# Minibinder substitutions at the surface of a DUF732 domain-containing protein

Target, a DUF732 domain-containing protein from Pseudomonadota (possibly a single domain of it): MTFKRRVKEVMSKGLWMKRVPQRRVRASVLALAAALSLPLHAADMGDTDAQYAAVATLGESNGIALQCKYLDLVREMKQAVVAHAPKERSFGMAFDDATNRAFLAFAHENATCPTHATLAQQVGERIEGVARAFAAQ

Starting minibinder, 70 residues: MKNPSGLSTNPEKGLKLFKEELKKAKSQKEKEMVFYLFLNYLEFWSMYLGRPEEEYERTLEEMFEIFESV

This is the structural model for those sequences.
């Protein structure tokens, strides 16, 4: 069968085989590292709820993008979580749970895929939401 | 349906869930959708937690074997 070959073609188109240019992301990471040395994250507990909500909201868009085969958007959203969220399993699980829920709901309802442009705009806004939720406030 | 987070933290449990979901699929299209969902989970958690490339590749190969067996 050709399925394994088709999947490898999808993977070679950059879902996880390509390195992403990181000029702006690298600069932001350096600035974020300096900000993280500040001990005044006392609002982390209230901000933690907003952080989980932002990650879950992004995961909802990821489930739709995955169902519609907008693999460039799927990659972008995964990269955003990796870049902005601390390496804690709970944030990864929140993203994963929302992705799974949205993906299965979209398939179950046989919903019509949004256009790539429509979903890309929503994804951009939700990526900014994740970045904002994890920025020091 | 159950959250496939087992693939994210315990590959053996995740592969078991993957097989169970494949058996529920009623068409080749649905089988392929299940594969892509679990592939997304495997790739995400490999990136997020820094999983060794060999473990990722081995798990992916097992996913292909299970997919062909069901």
């Amino acid at each position: 069968m050709t399925f394994k070959r088709r999947v490898k073609e999808v993977m070679s188109k950059g879902l996880w085989m390509k390195r992403v240019p990181q000029r702006r992301v690298r600069a932001s990471v350096l600035a974020l590292a300096a900000a993280l040395s500040l001990p005044l994250h006392a609002a982390d507990m209230g901000d933690t709820d907003a952080q989980y909500a932002a990650v879950a909201t992004l995961g909802e868009s990821n489930g739709i993008a995955l169902q519609c085969k907008y693999l460039d958007l799927v990659r972008e959203m995964k990269q955003a979580v990796v870049a902005h969220a601390p390496k804690e399993r709970s944030f990864g699980m929140a993203f994963d749970d929302a992705t799974n829920r949205a993906f299965l709901a979209f398939a179950h309802e046989n919903a019509t895929c949004p256009t790539h442009a429509t979903l890309a705009q929503q994804v951009g806004e939700r990526i900014e939401g994740v970045a904002r939720a994890f920025a020091a406030q | 349906m159950k959250n496939p987070s087992g693939l994210s933290t315990n590959p053996e449990k995740g592969l078991k869930l993957f097989k169970e979901e494949l058996k529920k699929a009623k068409s080749q299209k649905e089988k392929e959708m299940v594969f892509y969902l679990f592939l997304n989970y495997l790739e995400f958690w490999s990136m997020y937690l820094g999983r060794p490339e060999e473990e990722y590749e081995r798990t992916l190969e097992e996913m292909f074997e299970i997919f062909e067996s069901v």

The site is largely helical. The binder's second helix runs past target Leu66, Lys78, Val81, Val82 and the stretch from Gly92 to Phe103, and reaches the loop containing target Pro86 to Glu88. Its second and third helices both meet the target's N-terminal helix around Phe3 and Val7.

All structures and binding outcomes here are computed by a model, not measured. Each trial introduces substitutions into the template, the best binder up to that point, and is compared with it.

## The second helix between target Lys78 and Asp96

Trial 1 combines E43D and F44L. Binder Glu43 lies against target Trp16 and forms a salt bridge with Lys78, while binder Phe44 rests among target Lys78, Val81, Gly92 and Phe95. This variant has lower predicted affinity than the template and is dropped. The model cannot place it reliably, so its contacts are unknown. A shorter acid may reach the lysine less well, and leucine may underfill the pocket, but the effects are not separated.

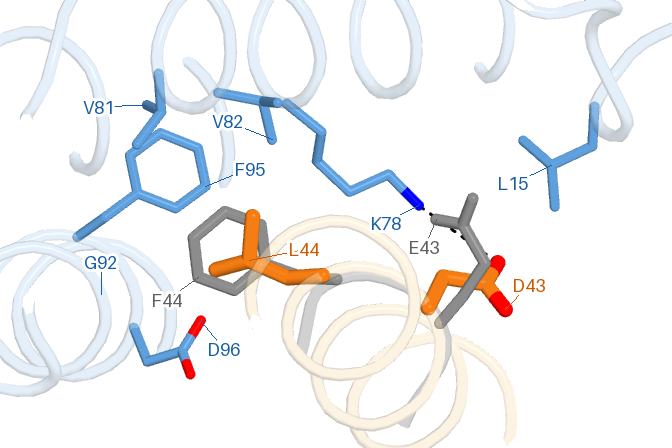
F44L and E43D near target Lys78, Val81 and Phe95, with old side chains gray, new ones orange and target residues blue. In every panel, a dashed line is a polar contact in that particular model; the text goes by what most predictions agree on, which may be fewer bonds.

Trial 2 makes W45Y and Y48D. Binder Trp45 covers target Gly92 and Met93 and hydrogen-bonds to Asp96. Binder Tyr48 touches target Val82, Lys87 and Gly92 and hydrogen-bonds to the backbone of Pro86 and Glu88. Once both are in the sequence, predicted affinity is lower. Again no dependable complex emerges. Aspartate probably cannot reproduce tyrosine's reach and packing, although the smaller ring at position 45 could also contribute.

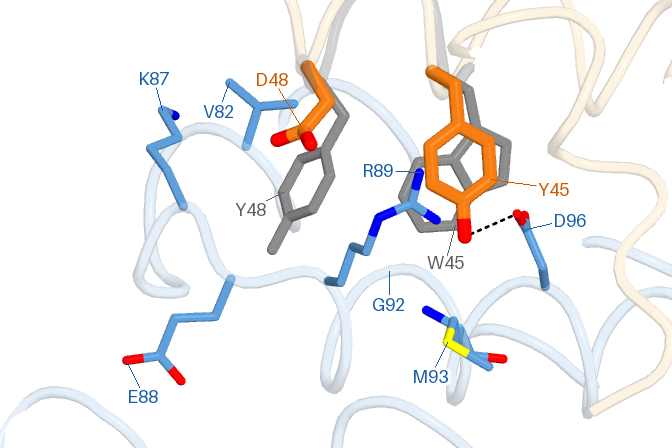
Y48D and W45Y near target Val82, Glu88, Gly92 and Asp96.

Trial 3 pairs S5P with F44V. Binder Ser5, in the N-terminal loop, only grazes target Asp96, and Phe44 occupies the pocket by target Val81 and Phe95. Given this pair, the model would expect diminished binding. The binding geometry is uncertain. Valine is small and poorly suited to helices, while proline restricts the loop, so either could be responsible.

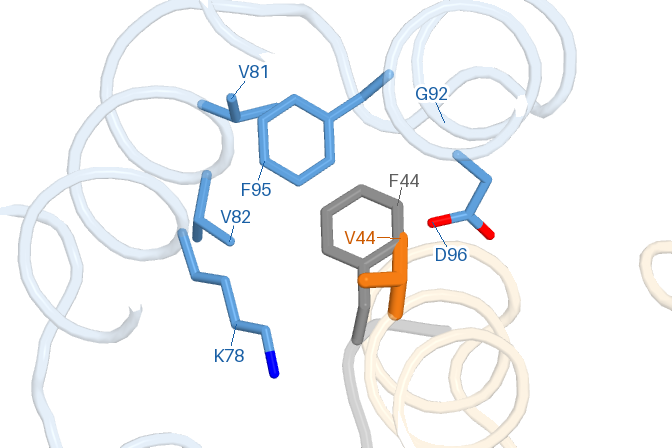
F44V among target Lys78, Val81, Gly92 and Phe95.

Trial 4 introduces E32Y, F44L and F67W. Binder Glu32 and Phe67 both touch target Phe3, Glu32 also forms a salt bridge with target Arg6, and Phe44 holds its usual pocket. As a result of these substitutions, predicted affinity decreases, with no reliable placement. Losing the charge pair or crowding target Phe3 might matter, as might the replacement of Phe44 shared with trials 1 and 3. The starting design remains the template.

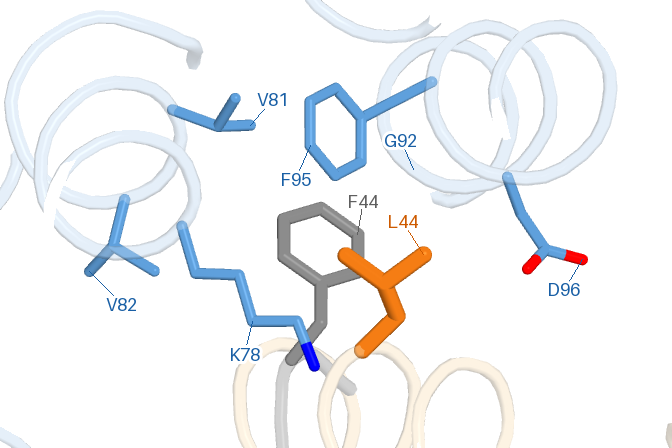
F44L beside target Lys78, Val81 and Phe95.

## Along target Leu66, Lys78 and Asn100

Trial 5 tests Y41A alone. Binder Tyr41, in the second helix, lies against target Asp96 and hydrogen-bonds to Asn100. Variant Y41A has higher predicted affinity and becomes the template. Alanine only brushes target Asp96. Binder Met1, Thr9 and Leu39 gain contacts with target Leu104, Arg89 and Met11, respectively, while binder Tyr36 leaves target Lys69. Removing the bulky ring may let the binder settle more favorably, outweighing the lost hydrogen bond.

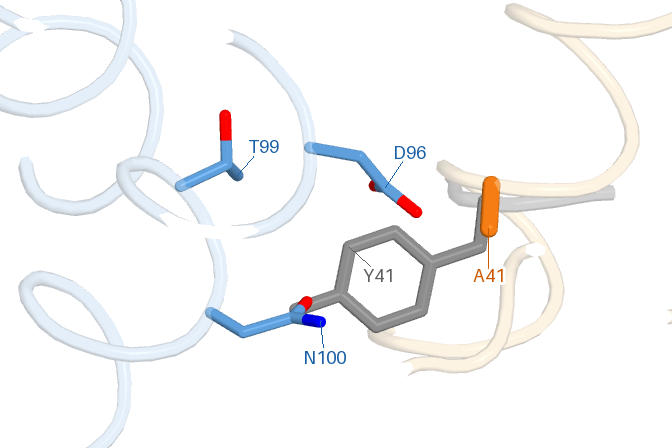
Y41A facing target Asp96, Thr99 and Asn100.

Trial 6 combines L37E and L60I. Binder Leu37 contacts target Asn100 and Phe103, and Leu60, in the third helix, contacts target Met11. With both in the sequence, affinity is expected to be lower. The new residues keep these partners, and Glu37 adds target Leu104. Binder Tyr56 gains target Trp16, but binder Met1 and Pro4 lose target Leu104 and Asn100. A charge on this mostly nonpolar patch is a plausible liability, though L60I may share the blame.

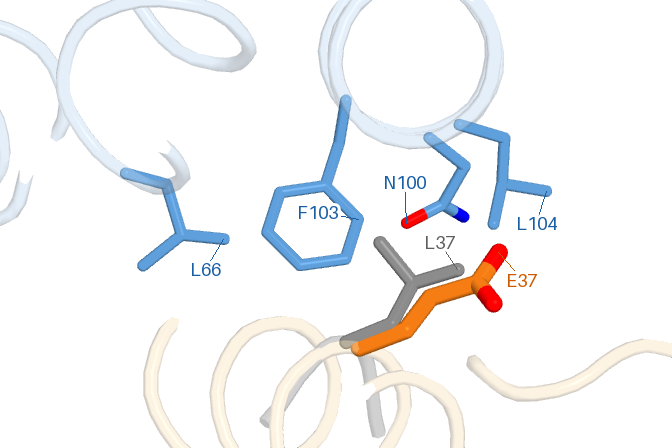
L37E near target Asn100, Phe103 and Leu104.

Trial 7 makes S8L and N40S. Binder Ser8, in the loop, has no persistent target contact, whereas Asn40 touches target Leu66 and hydrogen-bonds to Lys78. Given the pair, the model would expect improved binding, and both are carried forward. Leu8 also lacks a lasting partner. Ser40 keeps the asparagine's interactions and adds a hydrogen bond from its own backbone to target Lys78, while binder Tyr48 gains target Val81. The smaller side chain may permit a closer approach, but its contribution is not isolated.

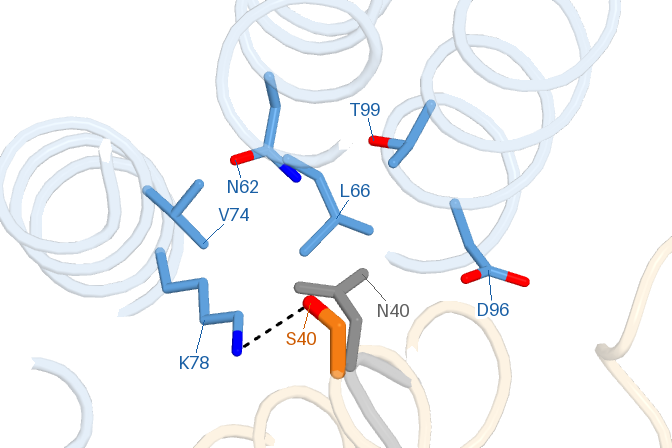
N40S near target Leu66, Val74 and Lys78.

Trial 8 introduces S40N and E43D. Both original binder residues engage target Lys78, Ser40 through hydrogen bonds and Glu43 through a salt bridge, and Ser40 also touches target Leu66. As a result of the two substitutions, predicted affinity decreases. Asn40 adds target Trp16 but loses the backbone hydrogen bond. Asp43 retains the salt bridge and touches target Met17. The result is consistent with a preference for serine at position 40, although the shorter acid may also contribute.

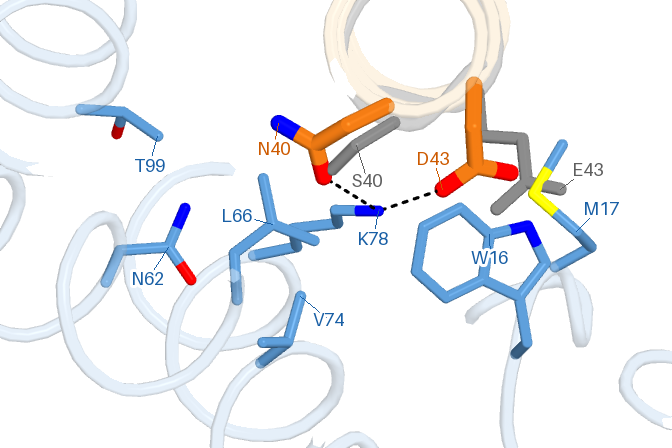
S40N and E43D around target Trp16, Met17, Leu66 and Lys78.

## The nonpolar patches at target Phe95 and Phe103

Trial 9 pairs L37I with F44Y. Binder Leu37 lies on target Asn100 and Phe103, and Phe44 sits among target Lys78, Val81, Gly92 and Phe95. This variant has much lower predicted affinity than the template, and the model finds no convincing arrangement for it. The pocket may have no room or partner for a hydroxyl, though branching near the backbone at position 37 could also disturb the fit.

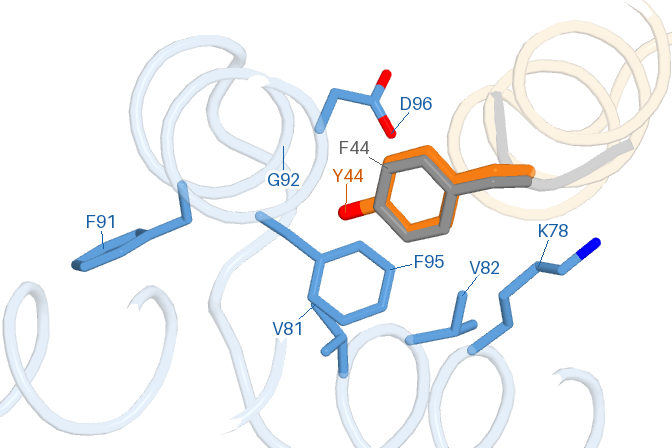
F44Y among target Val81, Phe91, Gly92 and Phe95.

Trial 10 tests M33Q. Binder Met33, early in the second helix, rests on target Phe103 and Ala107. Once M33Q is in the sequence, predicted affinity is lower. Glutamine keeps target Phe103 and hydrogen-bonds to Gln67, but loses Ala107. The new bond apparently does not repay the loss of nonpolar packing.

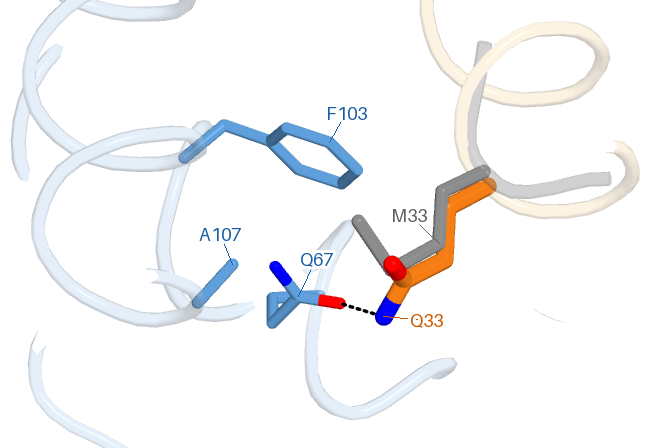
M33Q beside target Gln67, Phe103 and Ala107.

Trial 11 makes M33N, again replacing the methionine that spans target Phe103 and Ala107. Given M33N, the model would expect diminished binding. Asparagine reaches only target Phe103, and binder Tyr48 loses target Val81. Both amides thus point to a preference for a long, nonpolar side chain, and Met33 stays.

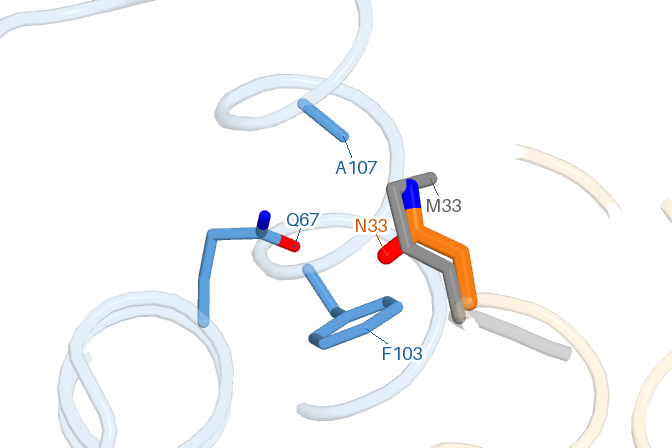
M33N near target Gln67, Phe103 and Ala107.

Trial 12 tests F44M alone, removing the ring that contacts target Lys78, Val81, Gly92 and Phe95. As a result of F44M, predicted affinity decreases sharply. Methionine keeps these partners except Gly92. Glycine has no side chain and exposes backbone that a flat ring can cover, which a flexible chain probably does less well. This trial isolates position 44 and shows that hydrophobicity alone does not satisfy the model.

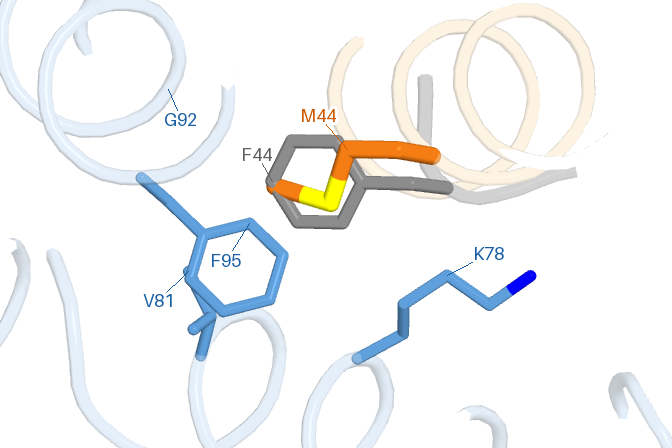
F44M among target Lys78, Val81, Gly92 and Phe95.

## The flanks at target Met17 and Arg89

Trial 13 combines E43V and W45Q. Binder Glu43 forms the salt bridge with target Lys78, and Trp45 lies across target Gly92, Met93 and Asp96. This variant has far lower predicted affinity than the template. Val43 touches target Met17, and Gln45 hydrogen-bonds to target Asp96 and the Gly92 backbone. Binder Met33, Tyr36 and Leu37 gain target Gln67, Trp16 and Leu104, respectively, while binder Met47 loses target Gln79. These gains seem not to offset the missing charge pair and aromatic surface, whose separate costs are unknown.

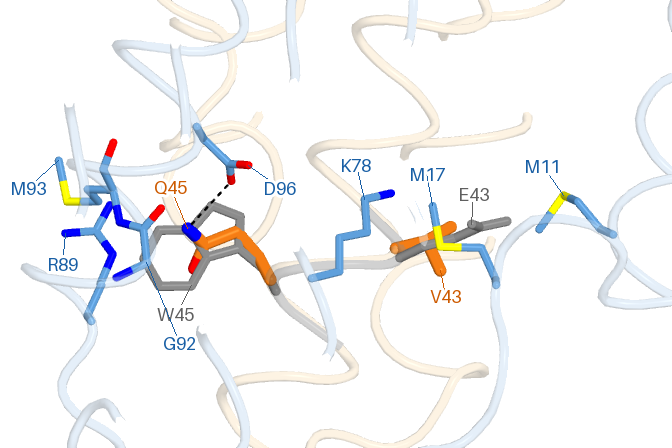
W45Q and E43V near target Met17, Lys78, Gly92 and Asp96.

Trial 14 tests S46T, at a second-helix position with no persistent target contact. Once S46T is in the sequence, predicted affinity is higher, and the variant becomes the template. Threonine shows no stable contact in this comparison either, but binder Leu8 now lies against target Arg89 and Met93. The effect may be indirect, as the local contacts do not explain it.

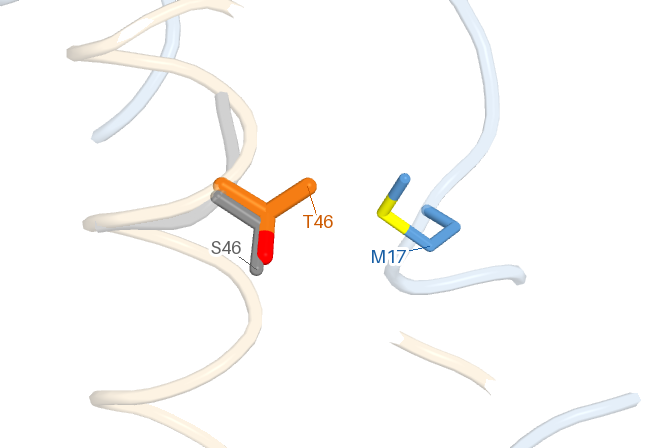
S46T near target Met17.

Trial 15 introduces L7F in the loop, with V34I and L49F in the second helix. None of the original residues consistently touches the target. Given all three, the model would expect improved binding, and they are carried forward. Only Phe49 finds partners, target Lys87 and Arg89. Binder Ser5 and Tyr48 gain hydrogen bonds to target Asp96 and the Gly92 backbone, respectively. Binder Tyr56 gains target Met11, and binder Asn3 leaves target Asn100. An aromatic ring suits long, basic side chains, but Phe7 and Ile34 could also help by shaping the binder.

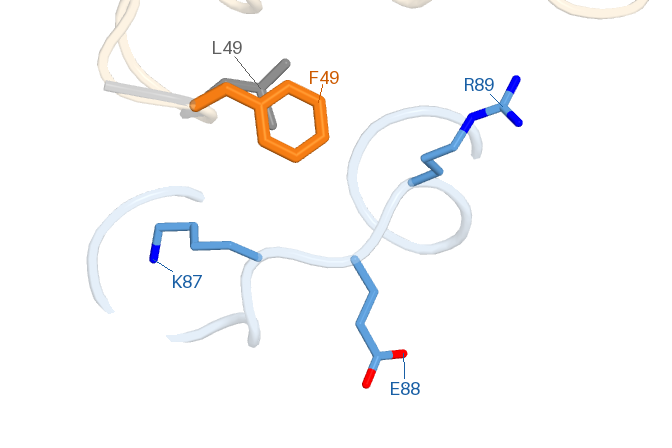
L49F beside target Lys87, Glu88 and Arg89.

## From the center of the site to its rim

Trial 16 pairs S40Y with F64L. Binder Ser40 touches target Trp16 and Leu66 and hydrogen-bonds to Lys78, while Phe64, in the third helix, rests on target Lys4 and Val7. As a result of the pair, predicted affinity decreases. Leu64 keeps its partners. Tyr40 contacts target Leu66, Lys78, Phe95 and Thr99 and hydrogen-bonds to Asp96, but gives up Trp16 and the hydrogen bonds to Lys78. Binder Ser5, Glu43 and Phe49 lose their interactions with target Asp96, Met17 and Lys87, respectively. The large ring may displace the helix, although F64L remains a possible cause.

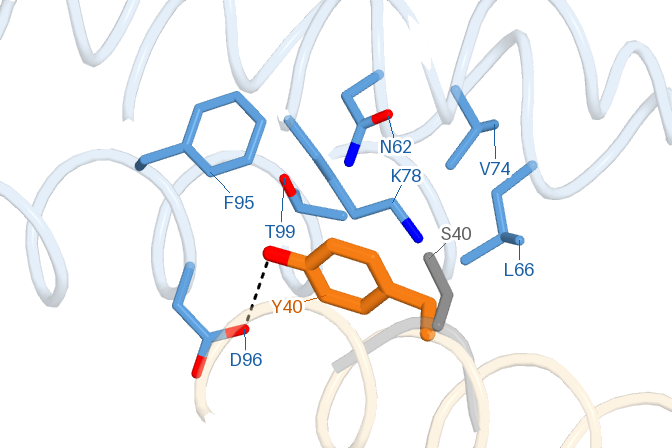
S40Y near target Leu66, Lys78, Phe95 and Asp96.

Trial 17 tests L8I, where binder Leu8 touches target Arg89 and Met93. Variant L8I has predicted affinity similar to the template's and is not adopted. Isoleucine keeps both partners, although binder Glu43 and Phe49 lose target Met17 and Lys87. This loop position appears to accept either branched shape.

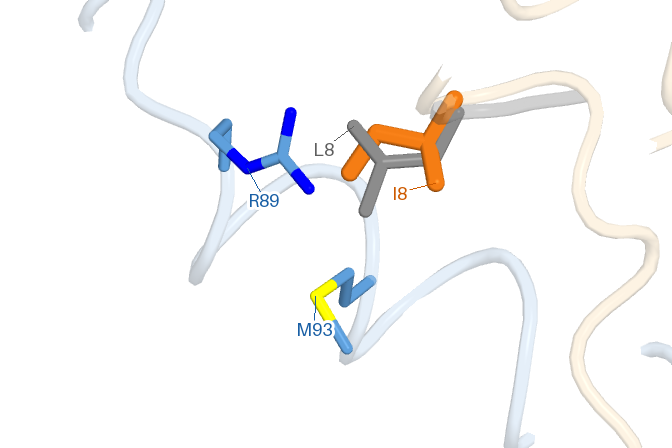
L8I against target Arg89 and Met93.

Trial 18 makes M47L. Binder Met47, in the second helix, contacts target Val20, Lys78, Gln79 and Val82. Once M47L is in the sequence, predicted affinity is lower. Leucine only grazes target Val82. Binder Ser5 loses its bond to target Asp96, and binder Phe49 leaves target Lys87. Methionine's longer, unbranched chain probably reaches surface that leucine cannot.

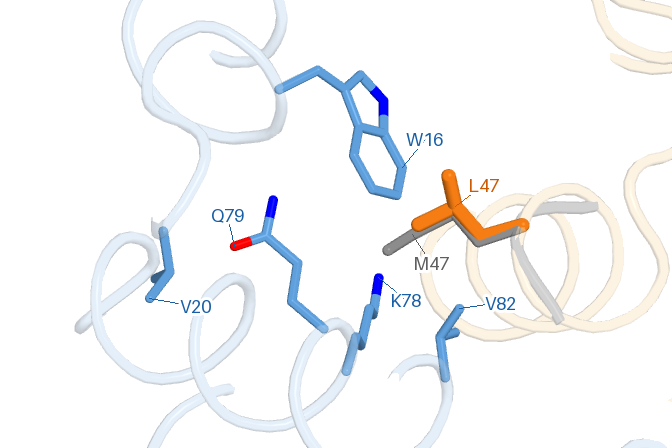
M47L near target Val20, Lys78, Gln79 and Val82.

Trial 19 tests Y56L. Binder Tyr56, in the third helix, lies against target Met11. Given Y56L, the model would expect essentially unaltered binding, and the template is retained. Leucine makes only marginal contact with target Met11, and binder Glu43 loses target Trp16 and Met17. These peripheral contacts seem to contribute little.

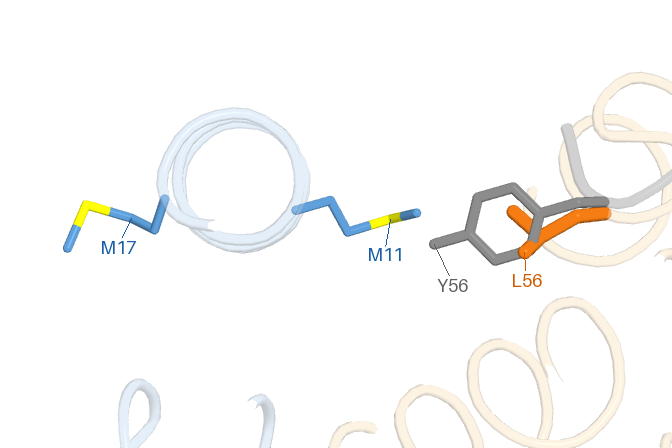
Y56L near target Met11 and Met17.

## The interface as a whole

The best design is that of trial 15, carrying L7F, S8L, V34I, N40S, Y41A, S46T and L49F. Its interface is modelled with confidence, and its predicted binding is far better than that of the starting design.

Final sequence: MKNPSGFLTNPEKGLKLFKEELKKAKSQKEKEMIFYLFLSALEFWTMYFGRPEEEYERTLEEMFEIFESV

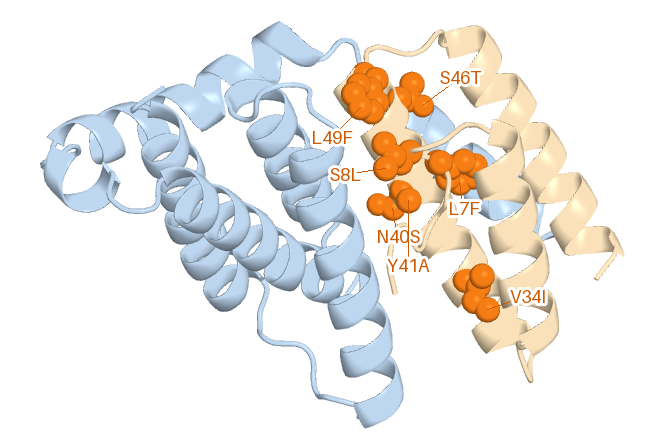
The final complex, with the target pale blue, the binder pale orange and side chains that differ from the start shown as orange spheres.

The predictions favor a binder anchored by its second helix. The clearest preferences are for phenylalanine at binder position 44, over target Gly92 and Phe95, and for methionine at 33 and 47, reaching target Phe103 and Ala107 on one side and Gln79 and Val82 on the other. Alanine is preferred to tyrosine at 41, and threonine to serine at 46, the latter for unclear reasons.

Combined substitutions support, less directly, a small polar residue at binder position 40 and glutamate at 43 around target Lys78, with leucine at 37 and aromatic rings at 45, 48 and 49. Binder Glu32, Phe64 and Phe67 cover the target's N-terminal helix but are never tested singly, while positions 8 and 56 tolerate the replacements tried.

The predictions argue against replacing binder Phe44, shortening Met47, placing polar groups against target Phe103 and, more tentatively, adding bulk at binder position 40. They also discourage trading well-fitted nonpolar packing for extra hydrogen bonds.